Ranking nanobody variants against a glutamine amidotransferase domain

A surface that mixes acidic side chains with nonpolar patches asks two things of a binder. It must cover the nonpolar atoms closely, and it must leave the carboxylates either wet or paired, because stripping water from a charge is costly. The site considered here, on a glutamine amidotransferase domain-containing protein, poses this problem for a nanobody. All structures and outcomes below are model predictions, untested by experiment.

Target sequence: MSLCHLTVFEAPFNVDARNLPPNDPERARAFVESFEGIEAVLEDLGPRSAQTPLPSAARSDLDIVHAAAWGGMLSIVTPAFATDGNDEPLRSAAKELRERFPDARIVGRVSYHGGMEHTENIVWLPDGAMFHASGWPGDEPFVISGDPRAVIASLDLRGWMVDNAGVDLDEPANEVYWAGLGGLALGHSDPWGWEEMETTAFRVRHSEDAVRDMESLYFV

Starting nanobody: QVQLVESGGALVQPGGSLRLSCAASGFTENTLMFRWYRQAPGKEREWVAGIKYFSGRISYEDSVEGRFTISRDDARNTVYLQMNSLKPEDTAVYYCTKMEASPWSFKPDTYWGQGTQVTVSS

Numbering runs sequentially along each chain and follows no antibody scheme. At the start, the binder's CDR3 loop sets Phe106 into a pocket whose lining includes target Val107, Ala179, Leu186 and Trp192. Binder Leu32, Ala101 and Pro108 gather around target Tyr177, while CDR2 faces the target's acidic stretch from Asp168 to Glu175. Each mutant is built from the running best, initially this design, and compared with it.

The first mutant changes serine 55 to threonine in CDR2 and tryptophan 104 to phenylalanine in CDR3. The serine grazes target Glu175, and the tryptophan rests against target Gln51. The binder is predicted to be about on par with the running best, which stays in place. Phe104 still meets target Gln51, and Thr55 only brushes the acidic stretch, suggesting that both replacements do much the same job as the originals.

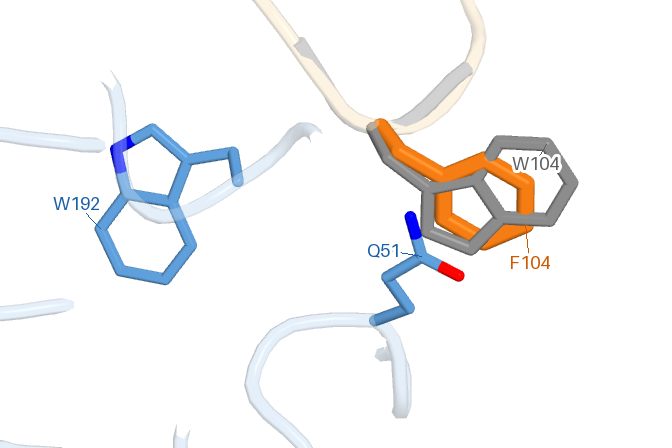
Tryptophan 104 to phenylalanine near target Gln51 and Trp192, with the old side chain gray, the new one orange and target residues blue. In every panel, a dashed line is a polar contact in that particular model; the text goes by what most predictions agree on, which may be fewer bonds.

The next mutant pairs arginine 57 to serine in CDR2 with serine 102 to tyrosine in CDR3. The arginine lies against target Asp170 and Glu171 and hydrogen-bonds to the Asp170 backbone, while the serine skims target Arg109 and Tyr177. Our calculations indicate that the pair disfavors complex formation. Tyr102 gains a backbone hydrogen bond to target Arg109, but Ser57 hardly reaches the target, and binder Met99 and Ser105 lose packing. The losses may outweigh the gain, though neither mutation can be blamed alone.

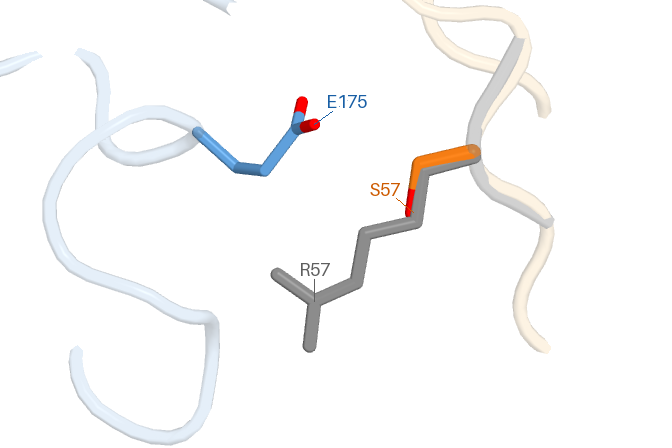
Arginine 57 to serine near target Glu175, with the old binder laid onto the new pose.

In CDR1, leucine 32 to tyrosine replaces a side chain that leans on target Tyr177. For binding to the target, this mutation is predicted to be very harmful. No reliable arrangement of the complex emerges, so new contacts cannot be read. A long, rigid ring may simply not fit where the leucine sits.

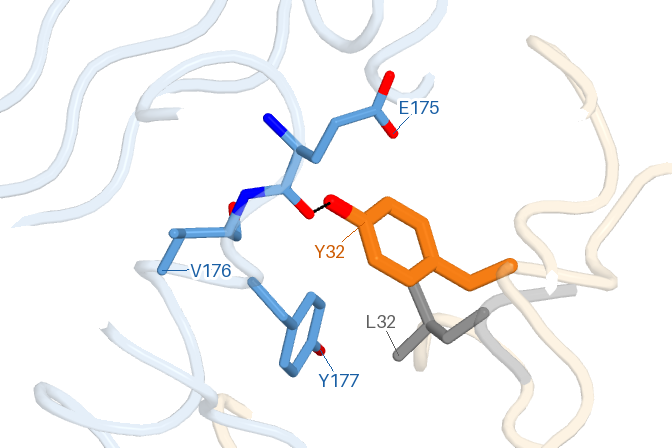
Leucine 32 to tyrosine beside target Glu175, Val176 and Tyr177.

Another mutant combines arginine 57 to histidine with serine 105 to arginine in CDR3. Arg57 holds the backbone of target Asp170, while Ser105 touches target Trp192 and makes a backbone hydrogen bond to target Arg109. Predicted binding is about level with the running best, and neither mutation is kept. His57 only grazes target Asp168, and Arg105 retains the backbone bond without the packing. The original Arg57 contacts therefore seem dispensable here, unless the two mutations offset each other.

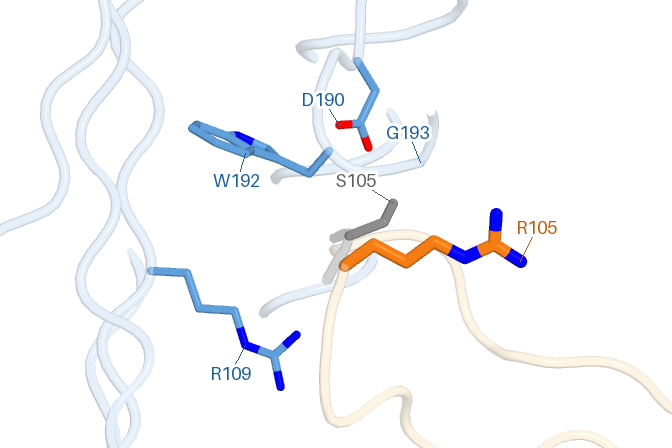
Serine 105 to arginine among target Arg109, Asp190, Trp192 and Gly193.

Next come leucine 32 to isoleucine and serine 55 to aspartate, replacing a residue that rests on target Tyr177 and one that scarcely meets target Glu175. Our calculations indicate that the pair favors complex formation, and this mutant becomes the running best. Ile32 touches target Gly166 as well as Tyr177, and binder Phe54 gains contact with target Pro172, although binder Lys52 and Arg57 give up some earlier contacts. Asp55 sits near target Glu171, where like charges should repel. Improved packing may compensate, but this mutant cannot separate the two mutations.

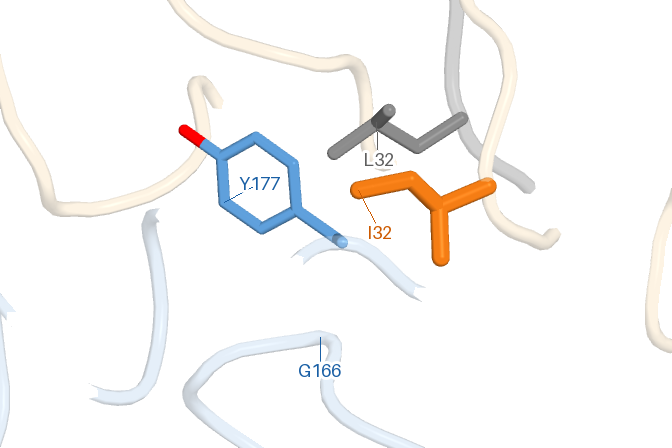
Leucine 32 to isoleucine beside target Gly166 and Tyr177.

Changing aspartate 55 to serine removes that negative charge near target Glu171 while keeping Ile32. For binding to the target, the reversal is predicted to be very harmful. Ser55 settles against target Glu175, but the new packing by Ile32 and Phe54 disappears, along with a salt bridge from binder Lys52 to target Asp168. Asp55 thus matters in this background, although its own contacts do not explain why. It may hold CDR2 in a position that serves its neighbors, so an apparent repulsion is worth testing before it is designed away.

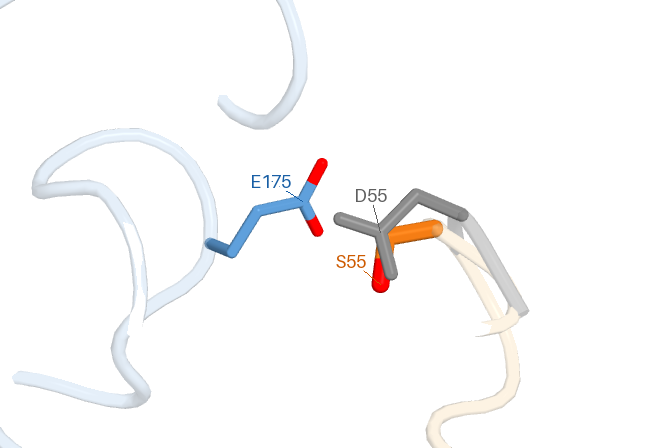
Aspartate 55 to serine near target Glu175, with the old binder laid onto the new pose.

Phenylalanine 106 to tyrosine adds a hydroxyl to the ring that fills the target pocket around Val107, Leu186 and Trp192. The binder is predicted to be tighter than the running best, and Tyr106 is carried forward. It keeps nearly the same pocket contacts and the backbone hydrogen bond to target Tyr177, while binder Trp104 picks up target Met1. No new hydrogen bond appears for the hydroxyl, so the contacts leave the gain largely unexplained.

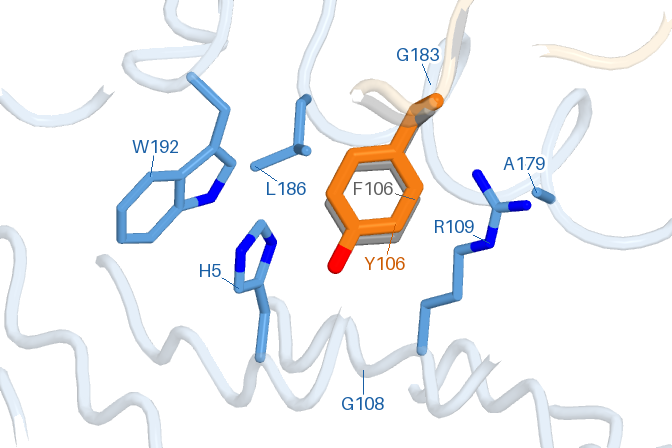
Phenylalanine 106 to tyrosine among target His5, Arg109, Ala179, Leu186 and Trp192.

Back in CDR2, lysine 52 to histidine and arginine 57 to tyrosine replace residues that both now form salt bridges with target Asp168. Our calculations indicate that the pair strongly disfavors complex formation. The mutant cannot be placed on the target with confidence. Removing both positive charges opposite an acidic surface is a plausible cause, though each mutation's share is unknown.

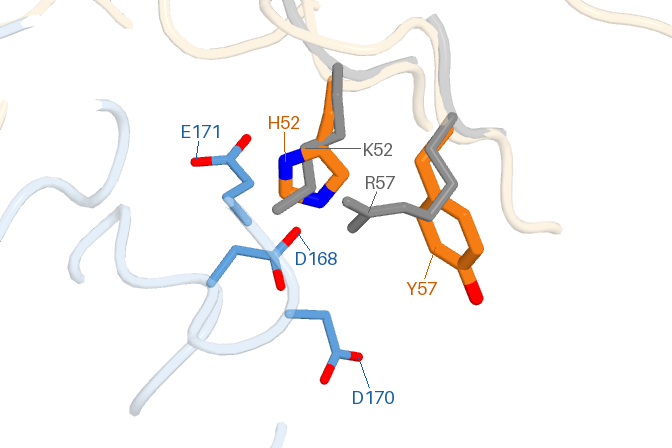
Lysine 52 to histidine and arginine 57 to tyrosine near target Asp168, Asp170 and Glu171, with the mutant laid onto the earlier design's pose.

The following mutant joins phenylalanine 54 to valine with proline 108 to leucine. The phenylalanine covers target Pro172 and Glu175, and the proline lies against target Ala165 and Tyr177. For binding to the target, the combination is expected to be very harmful. Leu108 keeps the proline's partners, but Val54 misses target Pro172, and binder Ile32, Lys52 and Met99 lose interactions. The smaller side chain at 54, a CDR3 loosened by losing its proline, or both could be responsible.

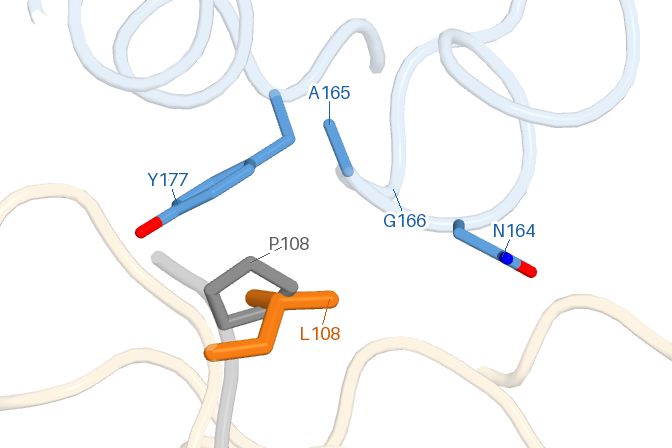
Proline 108 to leucine beside target Asn164, Ala165, Gly166 and Tyr177.

Phenylalanine 54 to arginine, together with tyrosine 106 to phenylalanine, alters both the ring on target Pro172 and the ring in the pocket. The binder is predicted to be much looser than the running best. Arg54 touches target Glu175 but not Pro172. Phe106 still fills the pocket, but binder Ser105 loses a backbone hydrogen bond to target Tyr177. Undoing the favorable tyrosine probably explains part of the drop, and uncovering the proline may add to it.

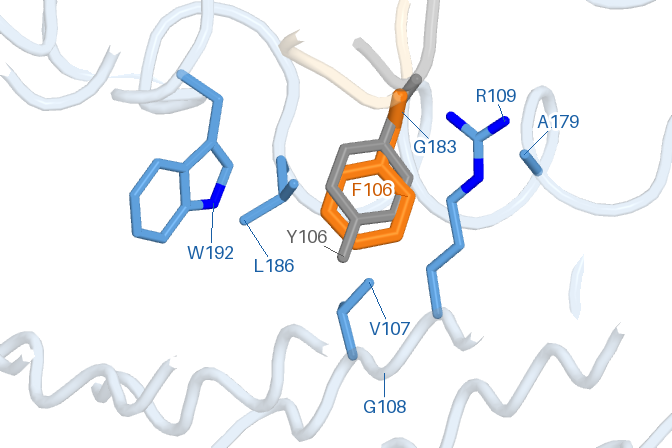
Tyrosine 106 to phenylalanine among target Val107, Arg109, Ala179, Leu186 and Trp192.

In CDR3, tyrosine 106 to arginine and lysine 107 to asparagine change the pocket residue and a neighbor that only skims target Tyr177. Our calculations indicate that these mutations strongly disfavor complex formation. The model yields no trustworthy complex. The likeliest reason is the cost of putting a charged, flexible side chain into a largely nonpolar pocket, although Asn107 may contribute.

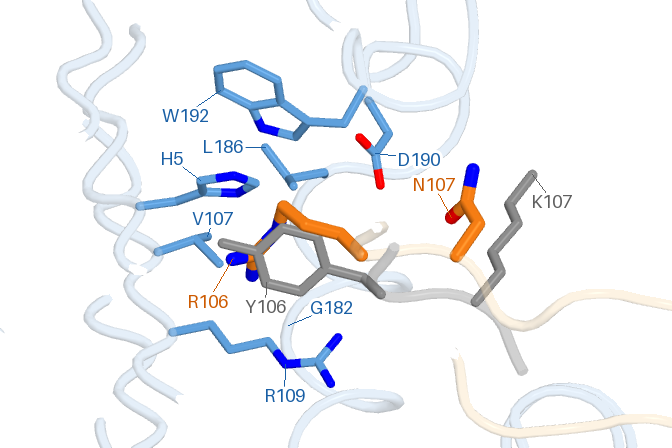
Tyrosine 106 to arginine and lysine 107 to asparagine, with target Val107, Arg109, Leu186, Asp190 and Trp192.

Phenylalanine 54 to arginine appears again, now with serine 105 to threonine. The phenylalanine rests on target Pro172 and Glu175, and the serine makes backbone hydrogen bonds to target Arg109 and Tyr177. For binding to the target, the pair is predicted to be harmful. Arg54 forms a salt bridge with target Glu175, and Thr105 hydrogen-bonds to target Asp190. However, the contact with target Pro172, the bridge from binder Lys52 to target Asp168, and the backbone bonds from binder positions 102 and 105 to target Tyr177 all vanish. The new polar contacts apparently fail to repay those losses.

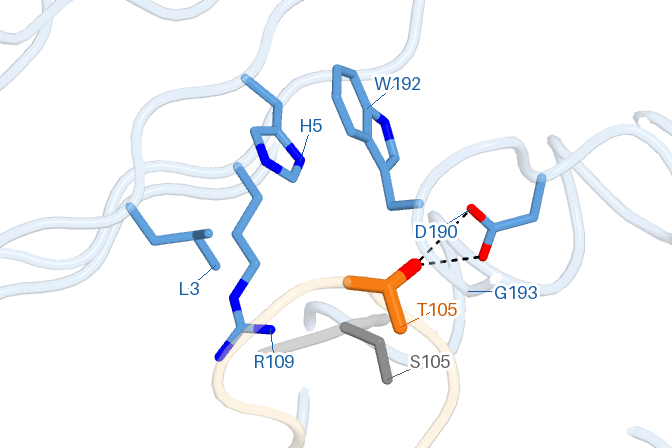
Serine 105 to threonine near target His5, Arg109, Asp190 and Trp192.

A related mutant couples phenylalanine 54 to arginine with tryptophan 104 to leucine, replacing rings that touch target Pro172 and Met1, respectively. Modelled binding is looser than that of the running best. Leu104 meets target Gln51 and Arg54 again pairs with target Glu175, while binder Ile32, Lys52 and Ser102 lose interactions. Every mutant lacking Phe54 falls behind, which suggests that its ring is valuable, although it is never changed alone.

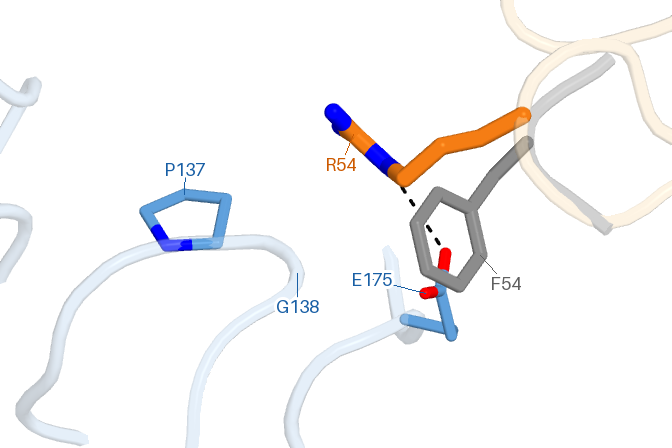
Phenylalanine 54 to arginine near target Pro137, Gly138 and Glu175, with the old binder laid onto the new pose.

Lysine 52 to tryptophan replaces a side chain that lies against target Asp168 and forms a salt bridge with it. Our calculations indicate that this mutation favors complex formation, and it joins the running best. Trp52 spreads across target Asp163, Gly166, Val167 and Asp168, while binder Arg57 adds a salt bridge to target Asp163. Glycine leaves the target backbone accessible, which probably suits a broad, flat ring. Unlike the earlier His52 mutant, this one also keeps Arg57 to pair with the acids.

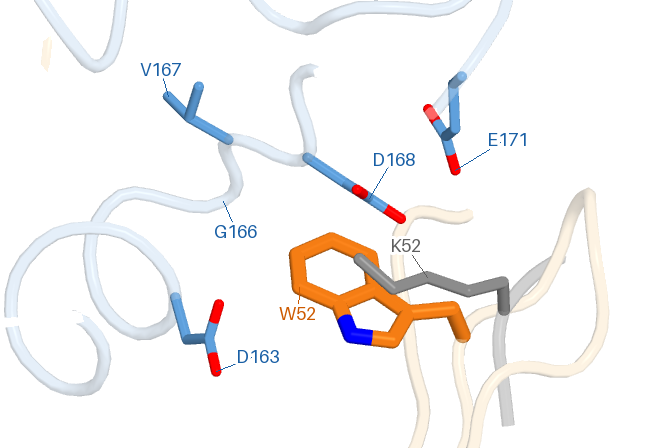
Lysine 52 to tryptophan beside target Asp163, Gly166, Val167, Asp168 and Glu171.

Serine 102 to methionine and serine 105 to threonine enlarge two CDR3 residues that each make backbone hydrogen bonds to target Arg109 and Tyr177. For binding to the target, the pair is computed to be harmful. Met102 keeps its bonds, but Thr105 loses the one to target Tyr177, as it does in the other Thr105 mutant. Threonine's branch close to the backbone may distort the loop, though an effect of the methionine cannot be excluded.

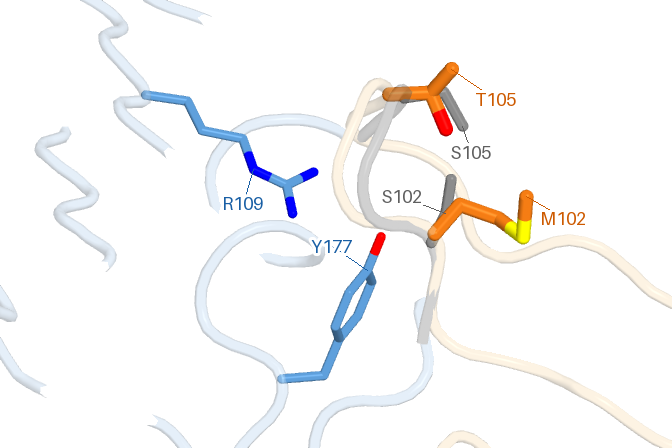
Serine 102 to methionine and serine 105 to threonine beside target Arg109 and Tyr177.

Tryptophan 52 to lysine and proline 108 to tyrosine replace the ring lying over target Gly166 and the proline touching target Ala165 and Tyr177. The binder is predicted to be far looser than the running best. No dependable binding geometry is found. Restoring lysine presumably surrenders the tryptophan's gain, and tyrosine may crowd the proline's space or alter the loop's shape.

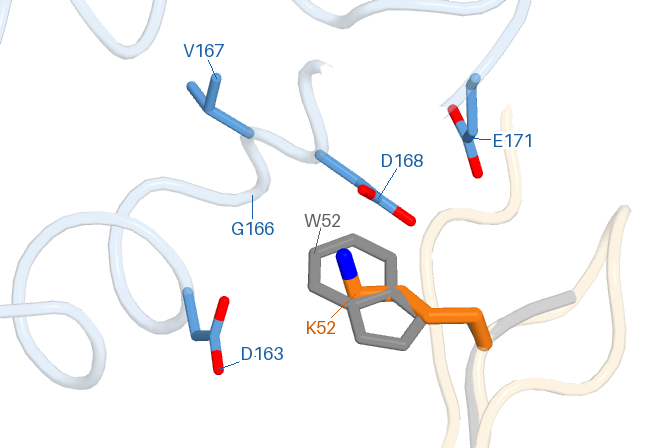
Tryptophan 52 to lysine near target Asp163, Gly166, Val167 and Asp168, with the mutant laid onto the earlier design's pose.

The best design overall carries leucine 32 to isoleucine, lysine 52 to tryptophan, serine 55 to aspartate and phenylalanine 106 to tyrosine. It is predicted to bind far better than the start, and its interface is modelled with confidence.

Best design: QVQLVESGGALVQPGGSLRLSCAASGFTENTIMFRWYRQAPGKEREWVAGIWYFDGRISYEDSVEGRFTISRDDARNTVYLQMNSLKPEDTAVYYCTKMEASPWSYKPDTYWGQGTQVTVSS

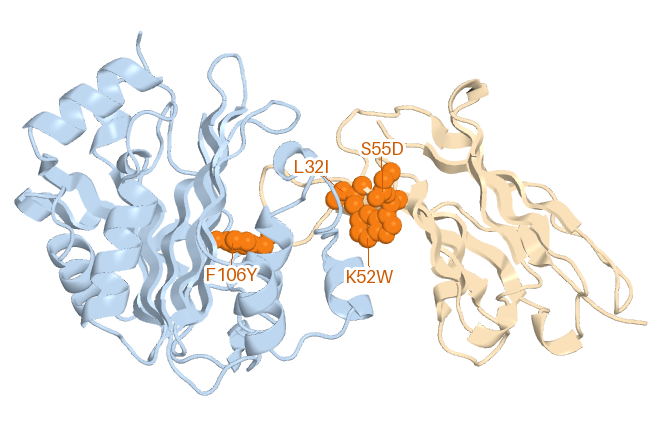
The whole final complex, with the target pale blue, the binder pale orange and the side chains that differ from the start as orange spheres.

For this target, the predictions favor an aromatic anchor at binder position 106, with tyrosine ahead of phenylalanine. Around it, they favor serines at 102 and 105, which make backbone hydrogen bonds to target Arg109 and Tyr177, and compact nonpolar residues, Ile32 and Pro108, against that same tyrosine. In CDR2, they favor Trp52 over target Gly166, Phe54 on target Pro172, Arg57 paired with target Asp163 and Asp168, and Asp55 despite the acids nearby. Binder Arg35 and Met99 also contact the target around Asn164 but are never varied.

The support is firmest at binder positions 52, 55 and 106, where single mutations isolate the preference. The predictions also argue directly against tyrosine at 32. On the weaker evidence of paired mutations, they discourage a charge at 106, larger residues at 102 or 108, removing both positive charges at 52 and 57, and trading the ring at 54 for a salt bridge.